Engineer: The target is a bacterial PTS EIIA type-2 domain-containing protein, and the starting design is a 71-residue minibinder.

Target sequence: MWPARWPNSWLRAEVRQMPSLLLRSTSPELMACRLDAPDRAAVISALADRLAEVDPGVDSEQIQRVALAREEIESTAIGDGVALPHARTDGVAAIRLCVATLARPVDWAAFDGVGVQAVFLIMGSRRAPAQQLRVLADVSGLLRSGGLRDELLAAADAAALYAAIRSASTRKA

Starting binder: MRRLDRDDEDDEDEEEEERERRRKRGEMLFRLIKQFKPLYLEALKDASEEDRQELRRIYRRALEEFAEDLR

Backbone model:
């Protein structure tokens, strides 16, 4: 009874709704809404702690060290209040995306002088470098499609942050 | 200026908003490329031959998508 090819559009929609790598890399537990932190190190620390709670064996202090070392080389702020802290480490087995909105703008040494209010922490395994590049590309695409930054800043809680990302990812697909 | 001859003030406001949005998009894209290139080059250093092909495909596709959005 298995058809030679998938029937028409509604079955294609189900296949197209298989989670992208971006959606597989994150979850509501990796969201922090209106996080109140004094500096970028504290923001990264809070997100690293969430990652360690989700993934057994992840060391929050290791995540903080590698992500902050990357920030010290060159700020990951891309302007308009958005930063993309990222690093690869053997301490992460799977690609992970953590997202925060911040209660107050935080200095990220951005070229445009704008304090950061939306943060995408992208942690990858050194054994799978292509995955981090894919997630970075996916996040970049969602930010370019318009509206996502404003939707995130308007979100009232972690579930709303996650819903905004999932919705934006589905519209792009 | 002649662009201000008042045939439609809403049209000129929309044009200024679009110009500013395009400028912001261009600046963001430039900064995104600055994040992508070093990450890509670092990944290539330790990549297997198979992984290098995959990395090149990802990087090229991302750059093409970024360039498309500028238009």

What does the site look like?

Analyst: It has a nonpolar middle, including the target's loop residue I78 and helical residues L133, L136 and A137. Around that lie charged groups such as E74, D80, R88, R134 and R144. The binder covers the site with two helices. All structures and binding effects here are computed, and none has been checked by experiment.

Engineer: What happens with L39H, in the binder's first helix?

Analyst: Computed binding goes down. L39 rests against the target's H86, Q132 and L133. Histidine gives up that packing for a hydrogen bond to the target's R88, and the binder's Q35 loses its hydrogen bond to the backbone of the target's S75. A polar ring seems a poor substitute for leucine on this surface, so the starting design remains the baseline.

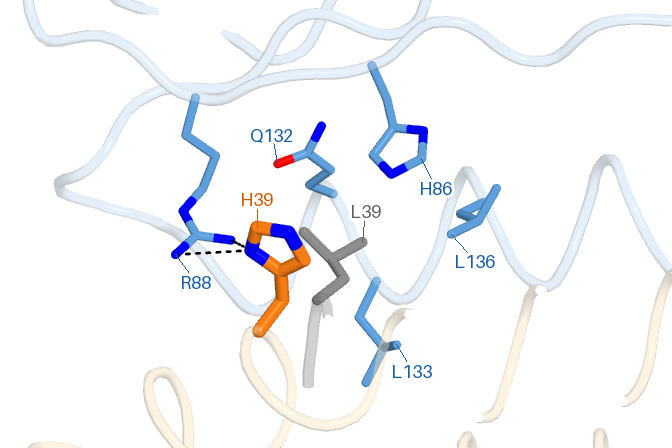
L39H beside the target's H86, R88, Q132, L133 and L136, with the old side chain gray, the new one orange and target residues blue. Only one of the repeated predictions is pictured each time, with dashes for its possible hydrogen bonds; the discussion ignores those that don't recur across predictions.

Engineer: How about F36L, roughly a turn earlier?

Analyst: That candidate scores above the baseline and replaces it. Phenylalanine lies against the target's L133, L136 and A137, while leucine keeps only L136 and A137. Q35 again loses its bond to S75, so that loss need not sink a design. The contacts alone don't explain the gain, though a smaller nonpolar side chain may fit this patch more comfortably.

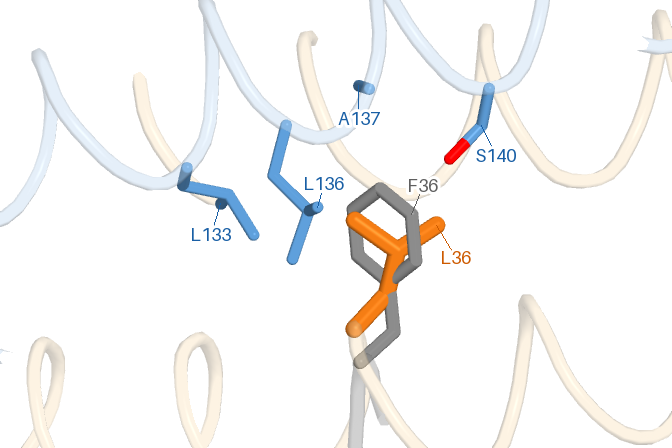
F36L with the target's L133, L136, A137 and S140.

Engineer: With L36 in place, what does E42D do?

Analyst: Computed binding stays about level. The binder's E42 leans on the target's R88 and forms a salt bridge with it. Aspartate, one carbon shorter, loses the packing but keeps the bridge, which suggests that the charge is the more useful feature. The baseline keeps E42.

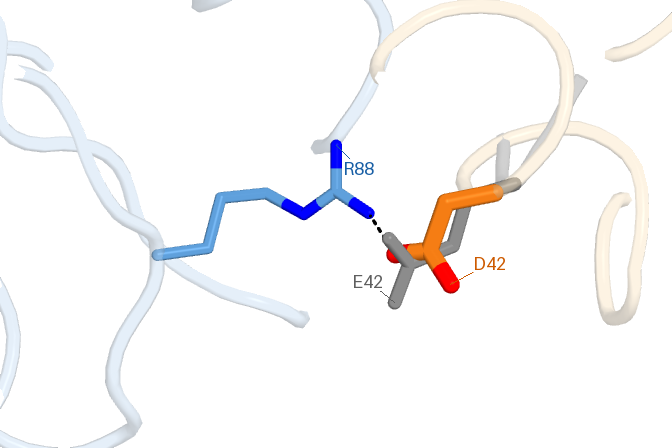
E42D and the target's R88.

Engineer: What about R31G, E65I and D69A together?

Analyst: The candidate scores about even with the baseline and is not carried forward. In the first helix, R31 packs against the target's I78 and F111, whereas glycine only grazes I78. In the second, E65 has salt bridges to the target's R144 and K172, plus a backbone hydrogen bond to R144, and D69 also pairs with R144. Isoleucine and alanine merely rest against that arginine.

Elsewhere, the binder's F66 loses contact with R144, M28 reaches the target's D80, and Q35 recovers its bond to S75. Those salt bridges look dispensable, perhaps because water competes for exposed charges, but gains and losses could also be cancelling.

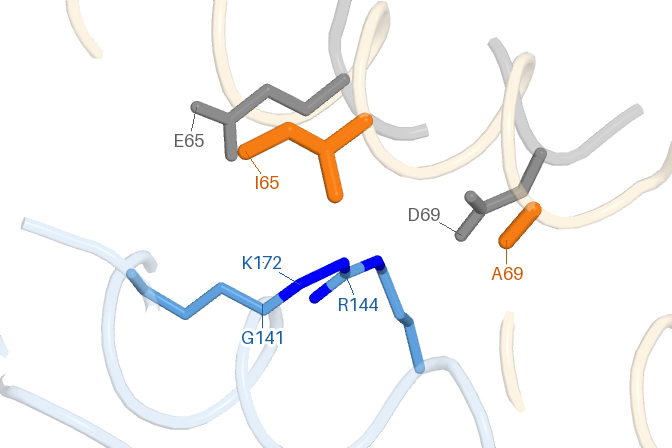
E65I and D69A near the target's G141, R144 and K172.

Engineer: How does K34R compare?

Analyst: There is no clear change in computed binding. The binder's K34 already forms a salt bridge with the target's E74. Arginine preserves it and adds some packing, and the binder's R31 now pairs with E74 too. Either positive side chain appears to serve, and lysine stays.

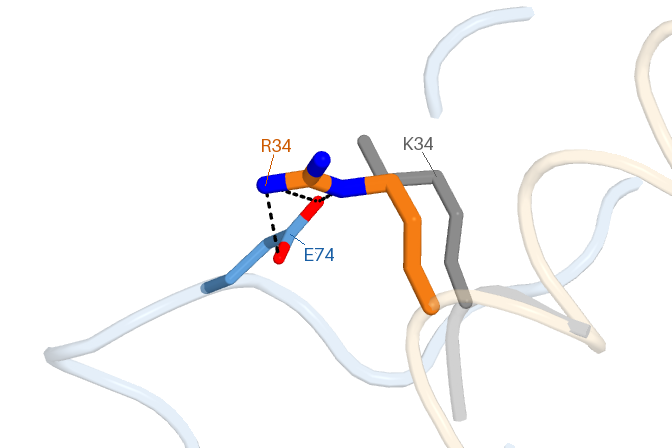
K34R and the target's E74.

Engineer: And R31G by itself?

Analyst: It is expected to make little difference, so the baseline holds. Removing the side chain leaves only faint contact with the target's I78 and F111, while Q35 regains its hydrogen bond to the S75 backbone. Either the arginine's packing is worth little, or the restored bond makes up for it.

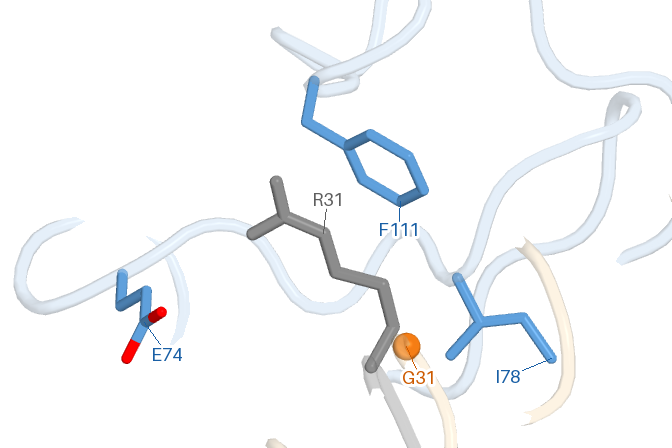
R31G with the target's E74, I78 and F111.

Engineer: In the second helix, what is the effect of F66E?

Analyst: It is expected to hurt. The binder's F66 sits against the target's S140 and R144. A nearby arginine might seem to invite an acid, but glutamate makes no lasting contact with the target. Arginine also offers a hydrocarbon stem and a flat end to pack against, and losing that packing is the likely cost.

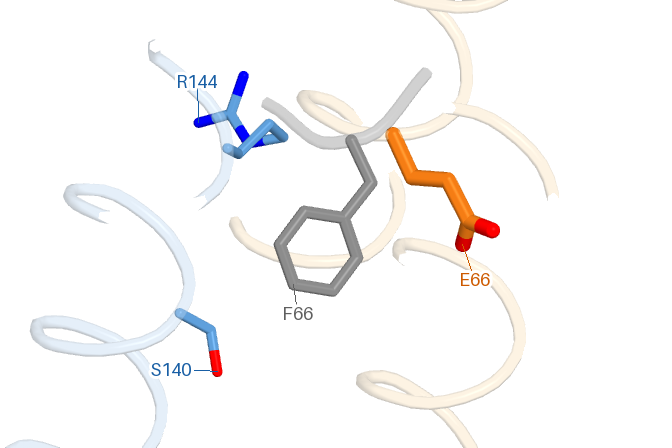
F66E next to the target's S140 and R144.

Engineer: What if the mutation is the uncharged F66Q?

Analyst: This also scores below the baseline. Glutamine gives up the ring's contacts with S140 and R144 and finds no stable partner. Since it is neutral, negative charge alone is unlikely to account for the glutamate result.

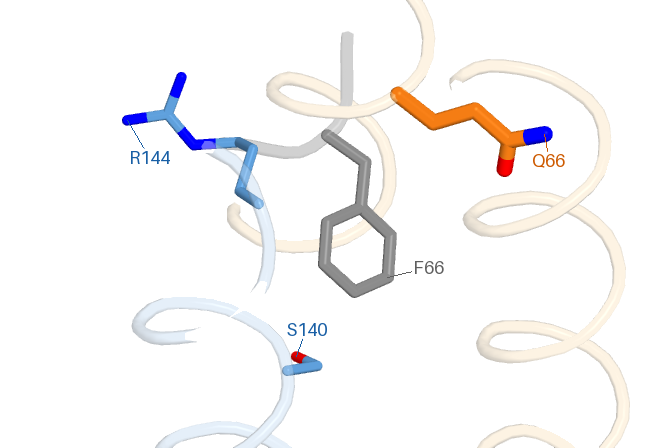
F66Q with the target's S140 and R144.

Engineer: And the shorter acid, F66D?

Analyst: Computed binding goes down here too. Aspartate does form a salt bridge with the target's R144, but the packing on S140 and R144 is gone. An ion pair apparently cannot replace nonpolar contact at this position, and F66 stays in the baseline.

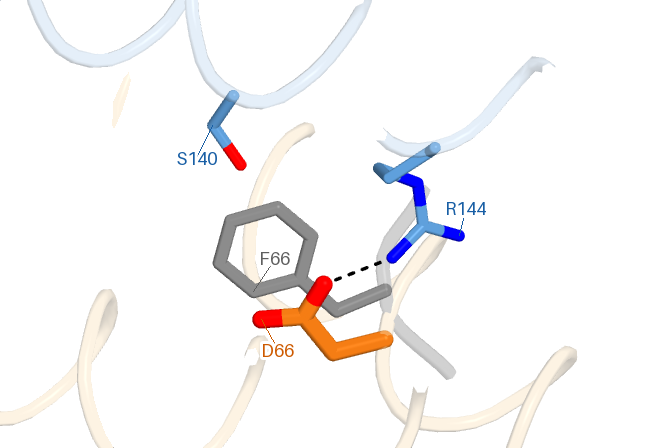
F66D beside the target's S140 and R144.

Engineer: Back in the first helix, how does M28E fare?

Analyst: It scores below the baseline and is dropped. The binder's M28 lies against the target's I78. Glutamate loses that contact and brings a negative charge close to the target's D80, while the binder's F66 slips off R144. Lost packing and repulsion between the acids probably both contribute.

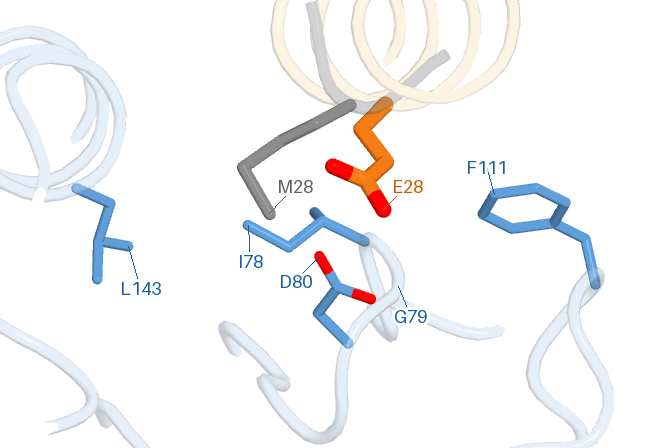
M28E among the target's I78, G79, D80, F111 and L143.

Engineer: What does F66M give?

Analyst: Computed binding is essentially unchanged, so phenylalanine stays. Methionine only brushes the target's S140 and R144, where the ring packs against both, yet it avoids the penalty of the polar replacements. That suggests nonpolar character matters more here than an aromatic ring or snug contact.

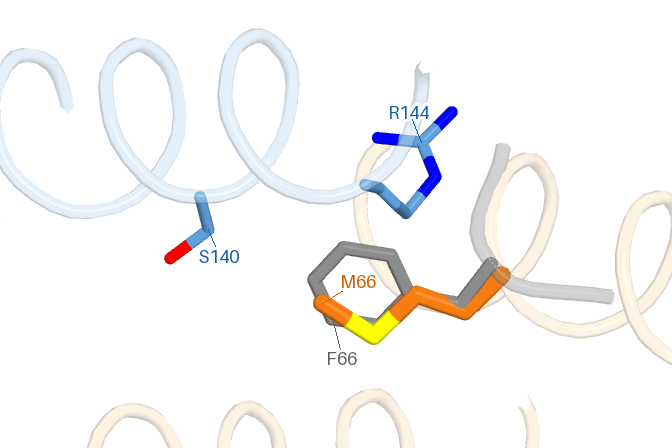
F66M with the target's S140 and R144.

Engineer: What happens when R31G, D51E and F66L are combined?

Analyst: Computed binding goes up, and all three mutations enter the baseline. Glycine again trades the packing on the target's I78 and F111 for a light touch on I78. Binder position 51 has no consistent target contact as either acid. L66 keeps phenylalanine's packing on R144, though not on S140. Meanwhile Q35 recovers its bond to S75, the binder's L39 gains packing on the target's L133, and E65 loses its salt bridge to R144.

R31G alone is about neutral, and leucine fits the apparent nonpolar preference at 66. But neither F66L nor D51E appears alone, so the credit belongs to the combination.

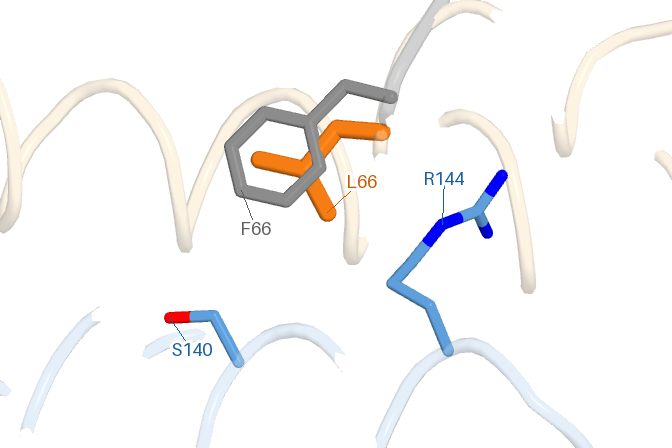
F66L against the target's S140 and R144.

Engineer: How does E42D behave on this baseline?

Analyst: It again scores about the same. Here E42 is only loosely in touch with the target's R88, and aspartate makes a salt bridge with it. The binder's K24 also pairs with the target's D80. The added ion pairs bring no clear predicted benefit, so E42 remains.

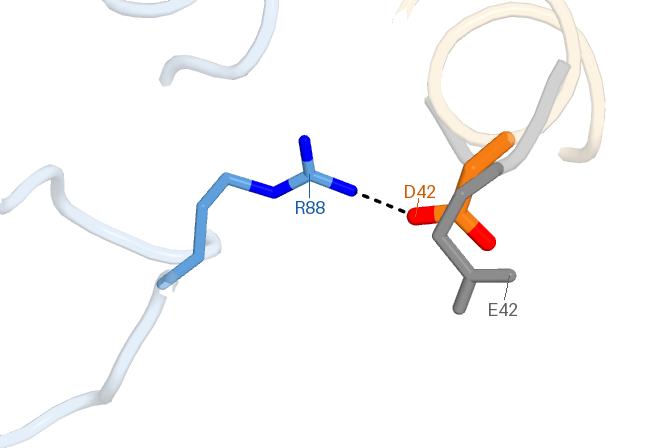
E42D with the target's R88.

Engineer: What about P38L, within the first helix?

Analyst: It is expected to help, and it joins the baseline. The binder's P38 has no persistent target contact, whereas leucine packs against the target's E74. Proline also lacks the backbone NH that a helix uses for hydrogen bonding, so replacing it may let the helix sit differently.

Other contacts do shift. The binder's M28 gains the target's V82 and its E54 gains A130, while its A43 leaves P129 and its E27 comes near the like-charged D112. The benefit could come from the new packing, the backbone change or both.

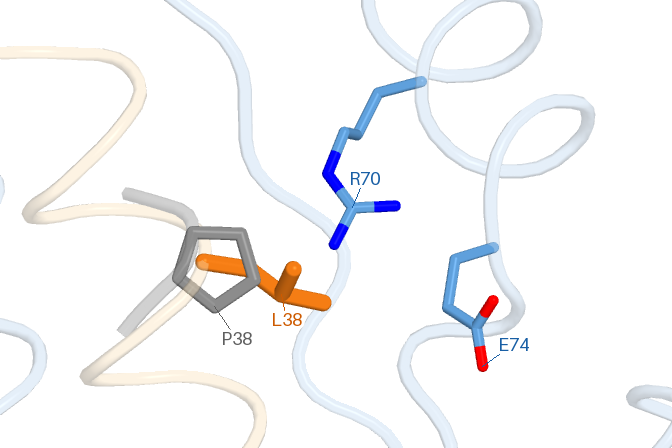
P38L near the target's R70 and E74.

Engineer: And D69A alone?

Analyst: Computed binding hardly moves, and the baseline keeps D69. Aspartate both packs against the target's R144 and forms a salt bridge with it, while alanine retains just the packing. The binder's E65 settles against R144, and M28 against D80. As in the earlier combination containing D69A, this bridge seems optional.

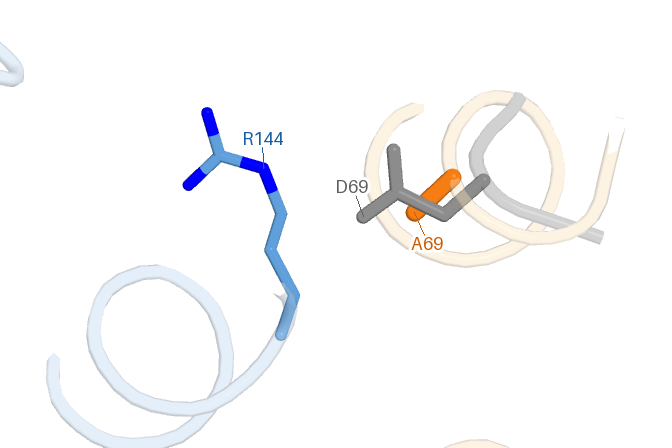
D69A and the target's R144.

Engineer: Which design comes out best overall?

Analyst: The one carrying R31G, F36L, P38L, D51E and F66L. It scores far above the starting design in predicted binding, and its interface is modelled with confidence.

Final binder: MRRLDRDDEDDEDEEEEERERRRKRGEMLFGLIKQLKLLYLEALKDASEEERQELRRIYRRALEELAEDLR

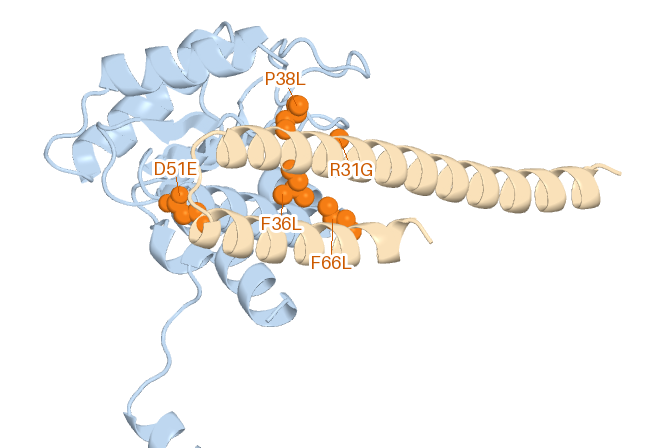
The whole final complex, with the target pale blue, the binder pale orange and side chains that differ from the start shown as orange spheres.

Engineer: So what does this target want from a binder?

Analyst: The predictions favor nonpolar side chains along both helices. In the first, that means M28 against the target's I78 and V82, leucine over phenylalanine at 36 against L136 and A137, leucine over proline at 38 beside E74, and L39 against H86, Q132, L133 and L136. In the second, position 66 does best with a nonpolar group by the target's S140 and R144, whether leucine, phenylalanine or methionine.

The binder's L32, Y40, L55 and I58 also pack on the target, and Q35 hydrogen bonds to the target's R70 and S75, but no candidate tests those positions. The charged positions look more forgiving, with lysine or arginine at 34, either acid at 42, and little cost to losing the charge at 31 or 69.

The predictions argue against an acid at 28 near the target's D80, histidine at 39, and acids or glutamine at 66. At 39 and 66, even a new hydrogen bond or salt bridge is not expected to repay the loss of a nonpolar side chain.